Q: What is the target?

A: It is the protein component of ribonuclease P from Campylobacter corcagiensis, and the binder is a nanobody. All structures and binding effects described here are computed, with none measured in a laboratory.

Q: These are the starting sequences, each numbered sequentially along its chain, without an antibody numbering scheme.

Target: MGGLVEFSPVKSQEFSIVYEKAKKWHCDPAVVYYLASSDNKFGVIASKKIGNAVKRNRAKRVVRAAFLELKDRLKPGIYVIITRANINDMEFSSVVKSLKWSFKRLEAEK

Nanobody: DVQLQESGGGLVQAGGSLRLSCAASGSVDDFILMGWWRQAPGKEREFVARILINGSTKLADSVKGRFTISIDSAENTLALQMNRLKPEDTAVYYCFADEVGEYWGQGTQVTVSS

Modelled complex:
């Protein structure tokens, strides 16, 4: 059964649990939360500091794209990424590198 | 660097109400968490209520149904509405915020007389 690792959305109440129990790491584009679990869940929260709705939606898309590049290297669990304003000033490859480092520091890589 | 300043404390009769406010030097909408903790004499600081960046709230069991936490974006303040106060609510109440660091206010005294 090889194949795609799928992640379902993190719900609002689940973020409360993640905030309280998860390991977290701060990097330039984001704050990254990881909670080990048999369920695979992923969520993105955009800070209002980023700007208007267009800028916030772009920031979320960048994080989702970076997560998709990295997800198959990750352990099972619940991932929440809160974007920071810096993300709008970063090249996509730099965002990916920062998130990959964050997952390594969180011991979330396989 | 974030500075937090509480206000609204004081002396109140049991059954009464108080509204605490916390002014922040940064935008209250940008913290991952803002909340209230309290410390009674001789006791450890304990959780009262918090609100997360996604709007989710949590209150300690001892204050559910009596206290309400909210953010006023227009005033740039965090608030705690405290109703049906009891003597055991007597404590110094501290505003707390979390983002790239943990920040505490100086505290405001709430005293509930029987």
């Amino acid at each position: 059964m090889g194949g795609l690792v799928e992640f379902s959305p993190v719900k609002s109440q689940e973020f409360s649990i993640v905030y309280e129990k998860a390991k977290k790491w701060h990097c330039d584009p984001a704050v990254v939360y990881y909670l080990a679990s048999s369920d695979n869940k992923f969520g993105v929260i955009a800070s209002k500091k980023i700007g208007n709705a267009v800028k916030r939606n772009r920031a979320k898309r960048v994080v989702r794209a970076a997560f998709l590049e990295l997800k198959d290297r990750l352990k099972p669990g619940i991932y929440v990424i809160i974007t920071r304003a810096n993300i709008n000033d970063m090249e996509f490859s730099s965002v990916v590198k920062s998130l990959k480092w964050s997952f390594k520091r969180l011991e979330a890589e396989k | 660097d974030v500075q937090l300043q509480e206000s609204g404390g004081g002396l109140v009769q049991a059954g009464g109400s108080l509204r605490l406010s916390c002014a922040a030097s940064g935008s209250v909408d940008d913290f991952i968490l803002m909340g209230w903790w309290r410390q009674a004499p001789g006791k450890e600081r304990e959780f009262v209520a918090r609100i997360l960046i996604n709007g989710s709230t949590k209150l300690a069991d001892s204050v559910k149904g009596r206290f309400t936490i909210s953010i006023d974006s227009a005033e740039n303040t965090l608030a705690l509405q405290m109703n049906r106060l009891k003597p055991e609510d007597t404590a110094v109440y501290y505003c707390f915020a979390d983002e790239v660091g943990e920040y505490w206010g100086q505290g405001t005294q709430v005293t509930v007389s029987s």

Where is the site?

A: It spans the target's helical residues S12, Q13, F15, S16, Y19, E20, K48 and K49, strand residues K24, H26, V31, Y33, I45 and I82, and loop residues S47 and R84.

Q: Each candidate carries nanobody mutations and is compared with the reference, the best design so far, beginning with the starting sequence. Is I53L, in CDR2, a predicted gain, a loss or neutral for binding?

A: A loss. Leucine keeps the size and hydrophobicity of isoleucine but moves the branch. Neither this candidate nor the starting design can be placed reliably on the target, so contacts offer no explanation.

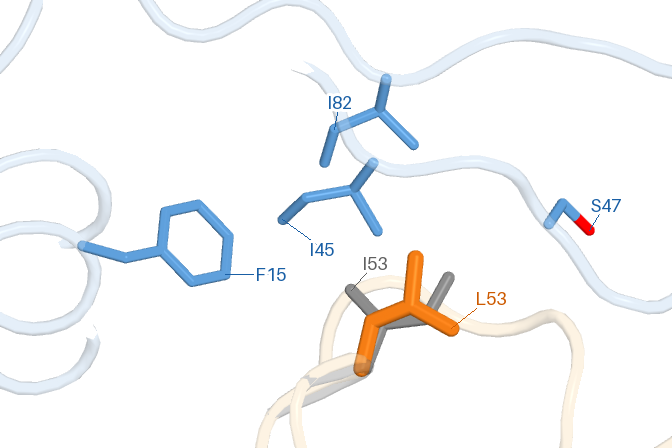
I53L near target F15, I45, S47 and I82, with the old side chain gray, the new one orange and target residues blue. In every panel, a dashed line is a polar contact in that particular model; a bond that most other predictions lack is treated as absent in the text.

Q: Would I32L in CDR1, with N54S in CDR2, be expected to bind less well than the reference?

A: Yes, less well. One mutation reshapes a hydrophobic side chain and the other shortens a polar one. The binding mode remains uncertain, and their effects cannot be separated.

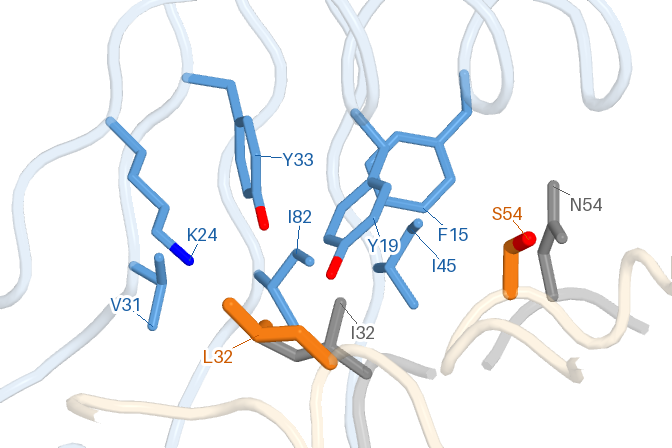
I32L and N54S, with target F15, Y19, K24, V31, Y33, I45 and I82.

Q: Is the L52W and N54S candidate predicted to be worse at binding?

A: Yes, it is worse. CDR2 receives a bulky indole alongside the shorter serine, but with no dependable model of the complex, there is no evidence of a particular clash.

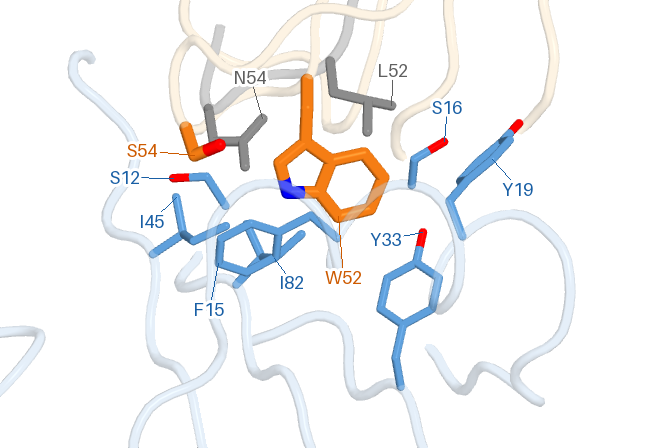
L52W and N54S, with target S12, F15, S16, Y19, Y33, I45 and I82.

Q: How would you label the prediction for I32Y: gain, loss or neutral?

A: Loss. Tyrosine brings an aromatic ring and a hydroxyl to CDR1, yet the nanobody still finds no clear placement, leaving the cause unknown.

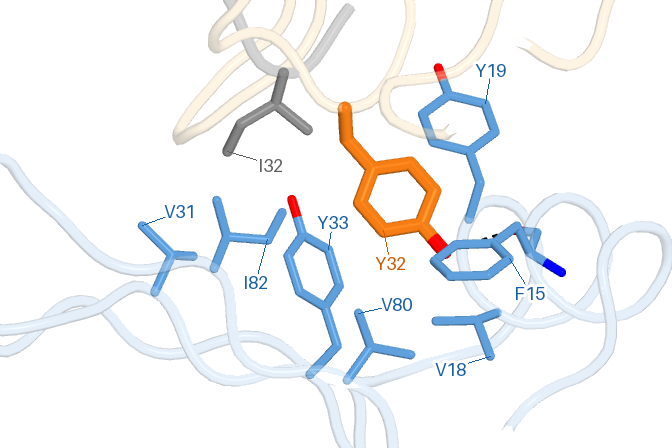
I32Y, with target F15, V18, Y19, V31, Y33, V80 and I82.

Q: Would L52V, with D98N in CDR3, be expected to bind less well?

A: Yes, less well. Valine shortens a hydrophobic side chain, and asparagine removes a negative charge. There are no trustworthy contacts to show which matters.

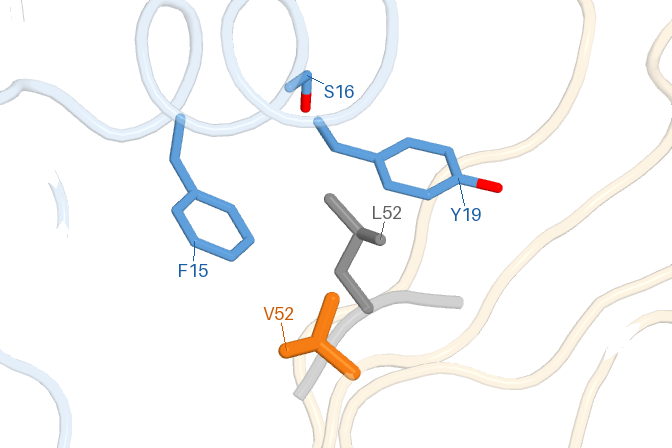
L52V, with target F15, S16 and Y19.

Q: Is I32F, with K58H in CDR2, a worse binder in the prediction?

A: Yes, it is worse. Both positions acquire rings, and position 58 gives up most of its positive charge. The interface stays unresolved, and the starting sequence remains the reference.

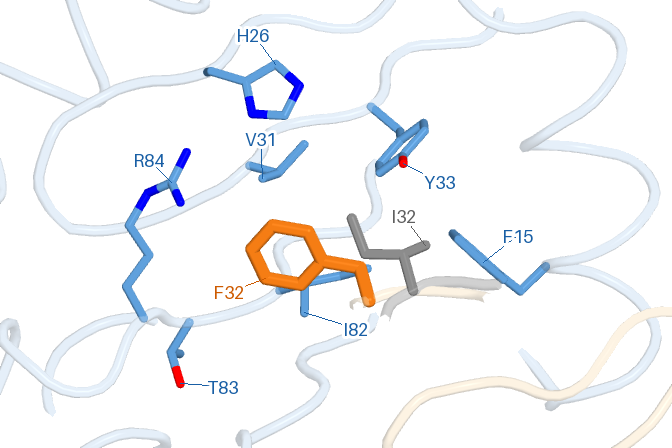
I32F, with target F15, H26, V31, Y33, I82, T83 and R84.

Q: Is L33A in CDR1, with T57I in CDR2, a predicted gain, a loss or neutral?

A: A large gain. The nanobody now has a well-defined position, with A33 resting against target Y19, while I57 makes no lasting contact with the target. The small alanine may leave room for the tyrosine ring, though an indirect contribution from I57 is possible. Both mutations enter the reference.

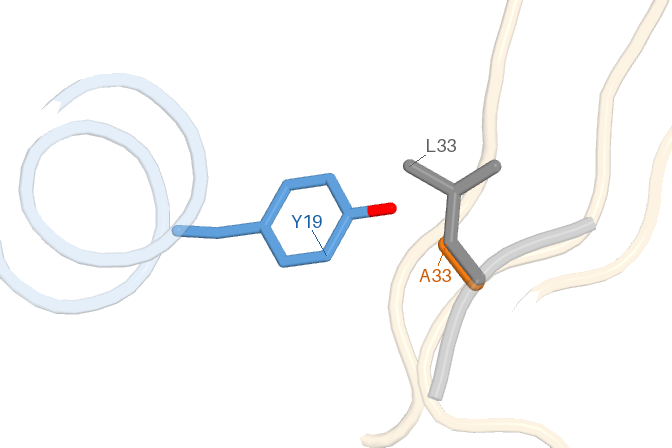
L33A, with target Y19.

Q: Would N54I with D98H be expected to bind less well than that reference?

A: Yes, far less well. In the reference, N54 hydrogen-bonds to target S12, including its backbone, and lies against F15. D98 hydrogen-bonds to and presses against target Y19, and forms a salt bridge with K24. Isoleucine cannot make those side-chain hydrogen bonds, and histidine lacks the negative charge. Either could explain why the binding mode becomes uncertain again.

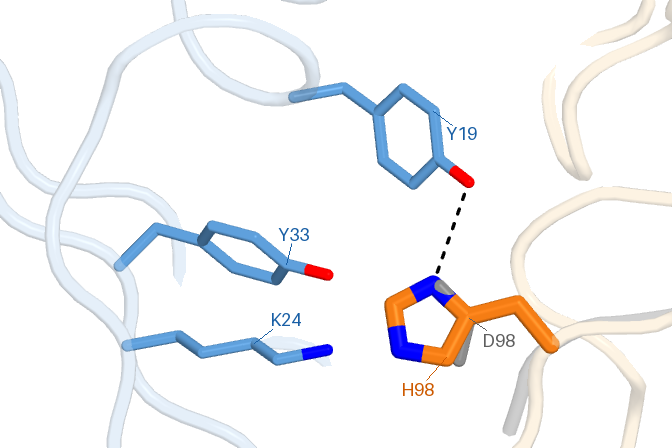
D98H, with target Y19, K24 and Y33.

Q: Is R50N with I53V, both in CDR2, predicted to be worse?

A: Yes, it is worse. R50 forms a salt bridge with target E20, whereas N50 only grazes Y19. I53 sits against target F15, I45 and I82, and the shorter valine no longer reaches I82. Nanobody S56 gains a hydrogen bond to the target's S12 backbone, apparently too little to offset the lost charge pairing and packing.

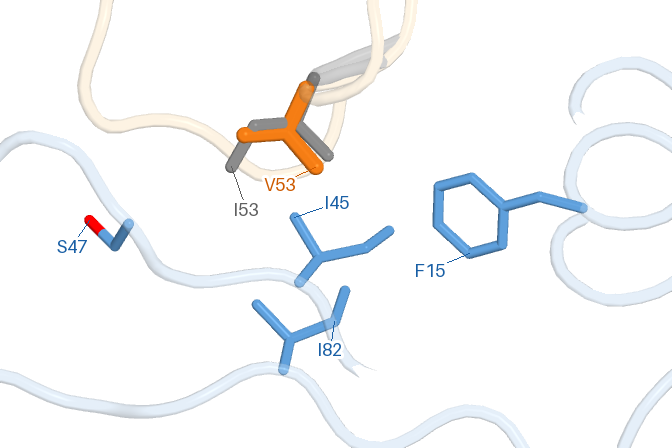
I53V, with target F15, I45, S47 and I82.

Q: What is the predicted label for D98G: gain, loss or neutral?

A: A large loss. Glycine removes the side chain that engages target Y19 and K24, and the complex can no longer be modelled reliably. This single mutation suggests that the carboxylate is an anchor, although glycine may also loosen CDR3.

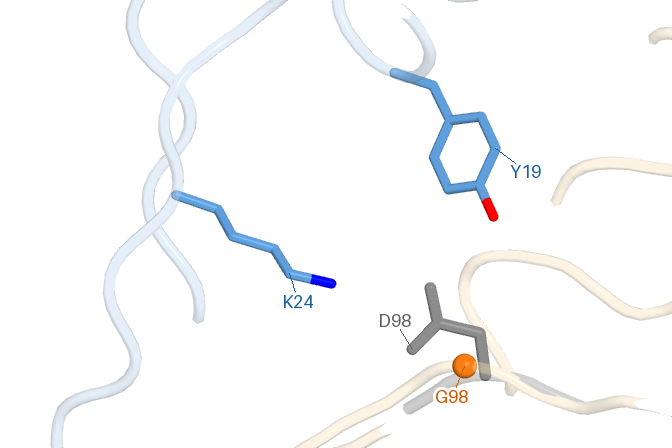
D98G, with target Y19 and K24.

Q: Would N54D be expected to bind less well?

A: No, about as well. Aspartate stays against target F15 but loses the hydrogen bonds to S12, and nanobody I53 also loses its contact with F15. The contacts do not explain why these losses cost so little. The reference keeps N54.

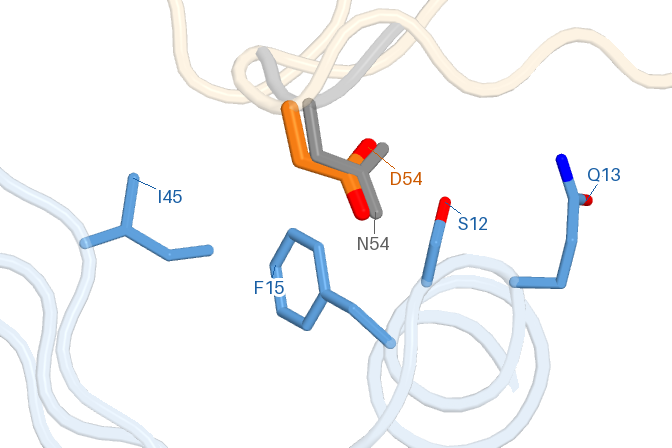
N54D, with target S12, Q13, F15 and I45.

Q: Is D98E worse at binding in the prediction?

A: No, it is about equivalent. Glutamate preserves the hydrogen bond and packing with target Y19 and the salt bridge with K24. The acidic group seems to matter more than the exact length of the side chain. D98 stays.

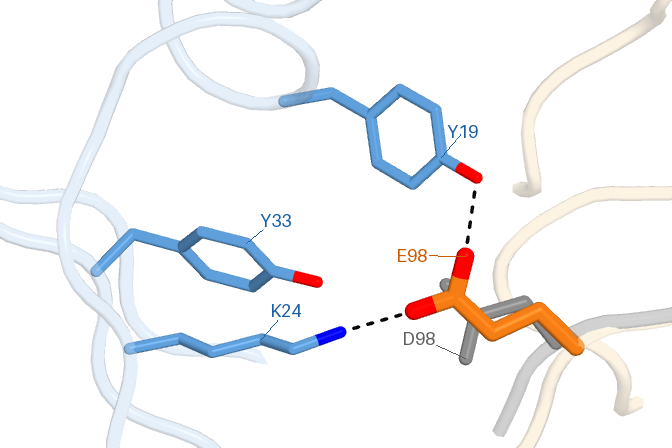
D98E, with target Y19, K24 and Y33.

Q: Does L52F with N54S count as a predicted gain, a loss or neutral?

A: A large loss. L52 nestles against F15, S16 and Y19 on the target helix, and N54 bonds to S12. With both replaced, the nanobody has no clear placement. Phenylalanine may crowd the helix, or serine may fall short of its partner, but the pair cannot distinguish these causes.

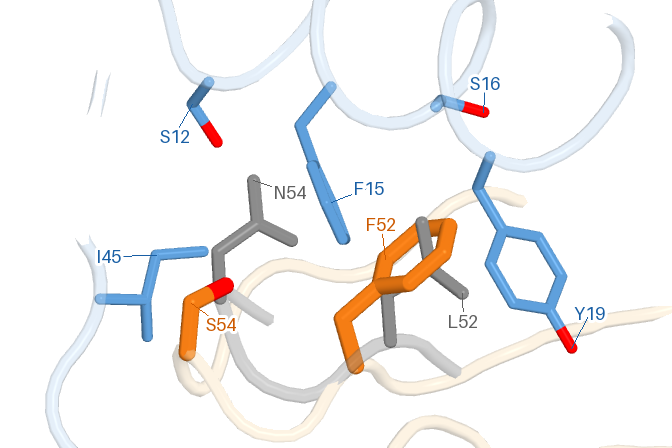
L52F and N54S, with target S12, F15, S16, Y19 and I45.

Q: Would M34Q in CDR1, with V100K in CDR3, be expected to bind less well?

A: No, it would bind better, and both mutations are carried forward. Position 34 has no persistent target contact either way. V100 lies against target H26, whereas K100 only brushes H26 and R84, and nanobody E99 loses a backbone hydrogen bond to H26.

Elsewhere, nanobody D30 gains a salt bridge with target K49, while R50 and I53 gain packing against target E20 and S47, respectively. The benefit may come from a small shift of the whole interface, and neither mutation can be credited alone.

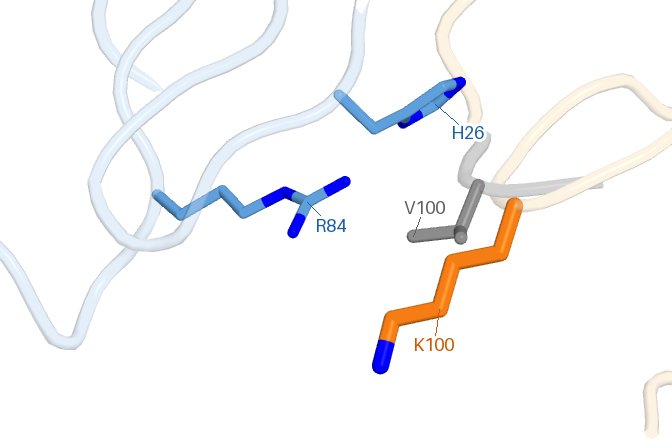
V100K, with target H26 and R84.

Q: Is S56I, in CDR2, predicted to be worse at binding?

A: No, it is far better, and it joins the reference. Serine hydrogen-bonds to target S16, whereas isoleucine lies against S12 and Q13. Nanobody R50 shifts its packing from target E20 to Y19, and N54 keeps only its backbone-directed bond to S12. Covering more of the helix seems to outweigh the lost hydrogen bonds, since even polar residues offer carbon atoms to pack against.

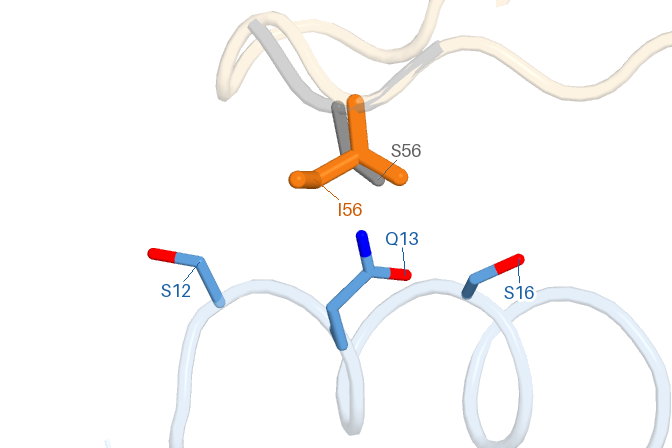
S56I, with target S12, Q13 and S16.

Q: How would you label F96L with E99D, both in CDR3: predicted gain, loss or neutral?

A: Neutral. F96 only skims target Y19 and leucine makes no regular contact, while either acid at position 99 just brushes target H26. These side chains probably contribute little at the rim of the interface. Neither mutation is kept.

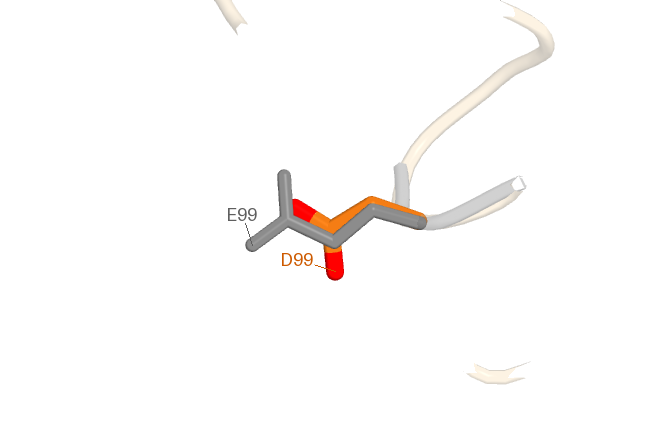
E99D, with no target residue close enough to be drawn.

Q: Would A33P be expected to bind less well?

A: Yes, far less well. Alanine fits against target Y19, but with proline the complex becomes uncertain. Proline restricts the backbone and removes its amide hydrogen, so it may distort the end of CDR1 or crowd the tyrosine.

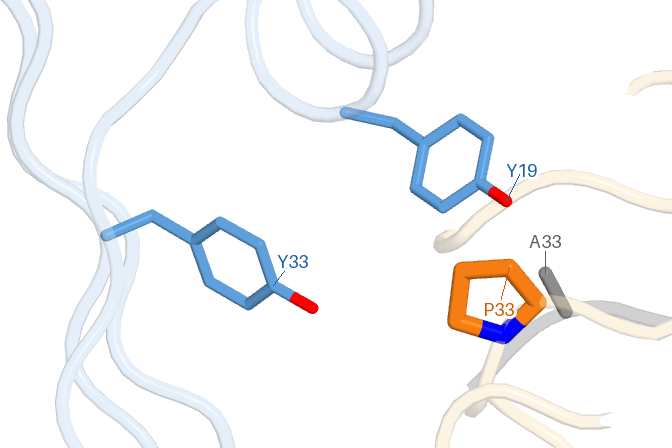
A33P, with target Y19 and Y33.

Q: Is N54D predicted to be worse when made in the current reference?

A: Yes, it is worse. The hydrogen bond to the target's S12 backbone disappears, and aspartate only grazes S12, F15 and I45. Nanobody K100 also comes close to target R84, another positive charge.

Asparagine can donate a hydrogen bond, which charged aspartate cannot. Since the same mutation is neutral in the earlier reference, its cost evidently depends on the surrounding residues.

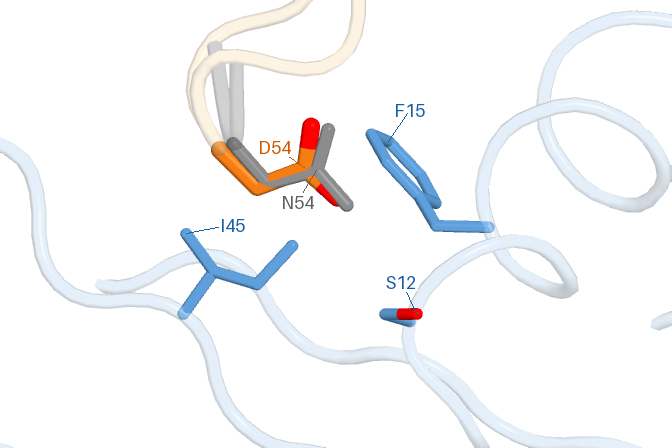
N54D, with target S12, F15 and I45.

Q: Is I53P with K58T a predicted gain, a loss or neutral?

A: A large loss. I53 rests on target I45, S47 and I82, and K58 forms a salt bridge with target E20. Proline shortens the hydrophobic reach and constrains CDR2, while threonine removes the charge. No reliable binding mode remains, and either mutation could be responsible.

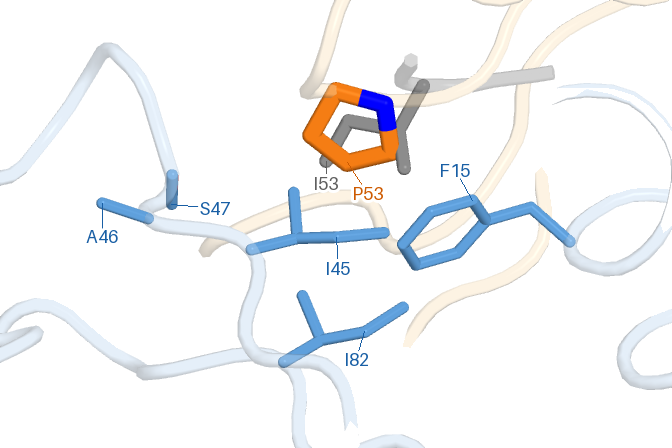
I53P, with target F15, I45, A46, S47 and I82.

Q: Which design is best overall?

A: The one carrying L33A, M34Q, S56I, T57I and V100K. It is predicted to bind far better than the starting nanobody, with a confidently modelled interface.

Its sequence: DVQLQESGGGLVQAGGSLRLSCAASGSVDDFIAQGWWRQAPGKEREFVARILINGIIKLADSVKGRFTISIDSAENTLALQMNRLKPEDTAVYYCFADEKGEYWGQGTQVTVSS

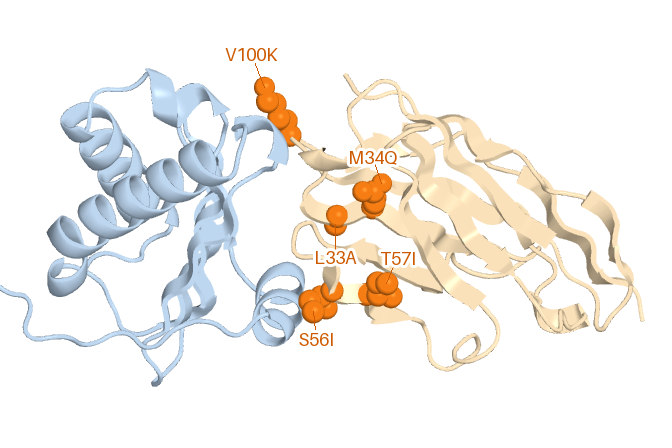
The final complex, with the target pale blue, the nanobody pale orange and side chains that differ from the start as orange spheres.

Q: What does this target want from a binder?

A: The predictions favor close packing around target Y19, flanked by complementary charges. Nanobody I32, A33, R50, L52 and D98 all meet that tyrosine. Position 33 suits the small alanine, and position 98 needs an acid, aspartate or glutamate, to engage both Y19 and target K24.

Aliphatic side chains cover the neighboring surface. Nanobody I32 reaches target V31 and I82, I53 covers I45, S47 and I82, and L52 lies on F15 and S16. Isoleucine at position 56, against target S12 and Q13, gives the clearest gain from a single mutation.

Among the polar contacts, nanobody R50 and K58 pair with target E20, R50 also bonds to S16, and N54 bonds to the S12 backbone. At the other edge, nanobody D29 rests on target K48, and D30 engages S47 and K49.

The predictions argue against removing the acid at position 98, placing proline at 33, or putting aspartate at 54 in the final design. With less certainty, because the evidence comes from paired mutations or unresolved complexes, they also disfavor aromatic rings at 32 or 52, replacing I53, and removing the positive charge at 50 or 58.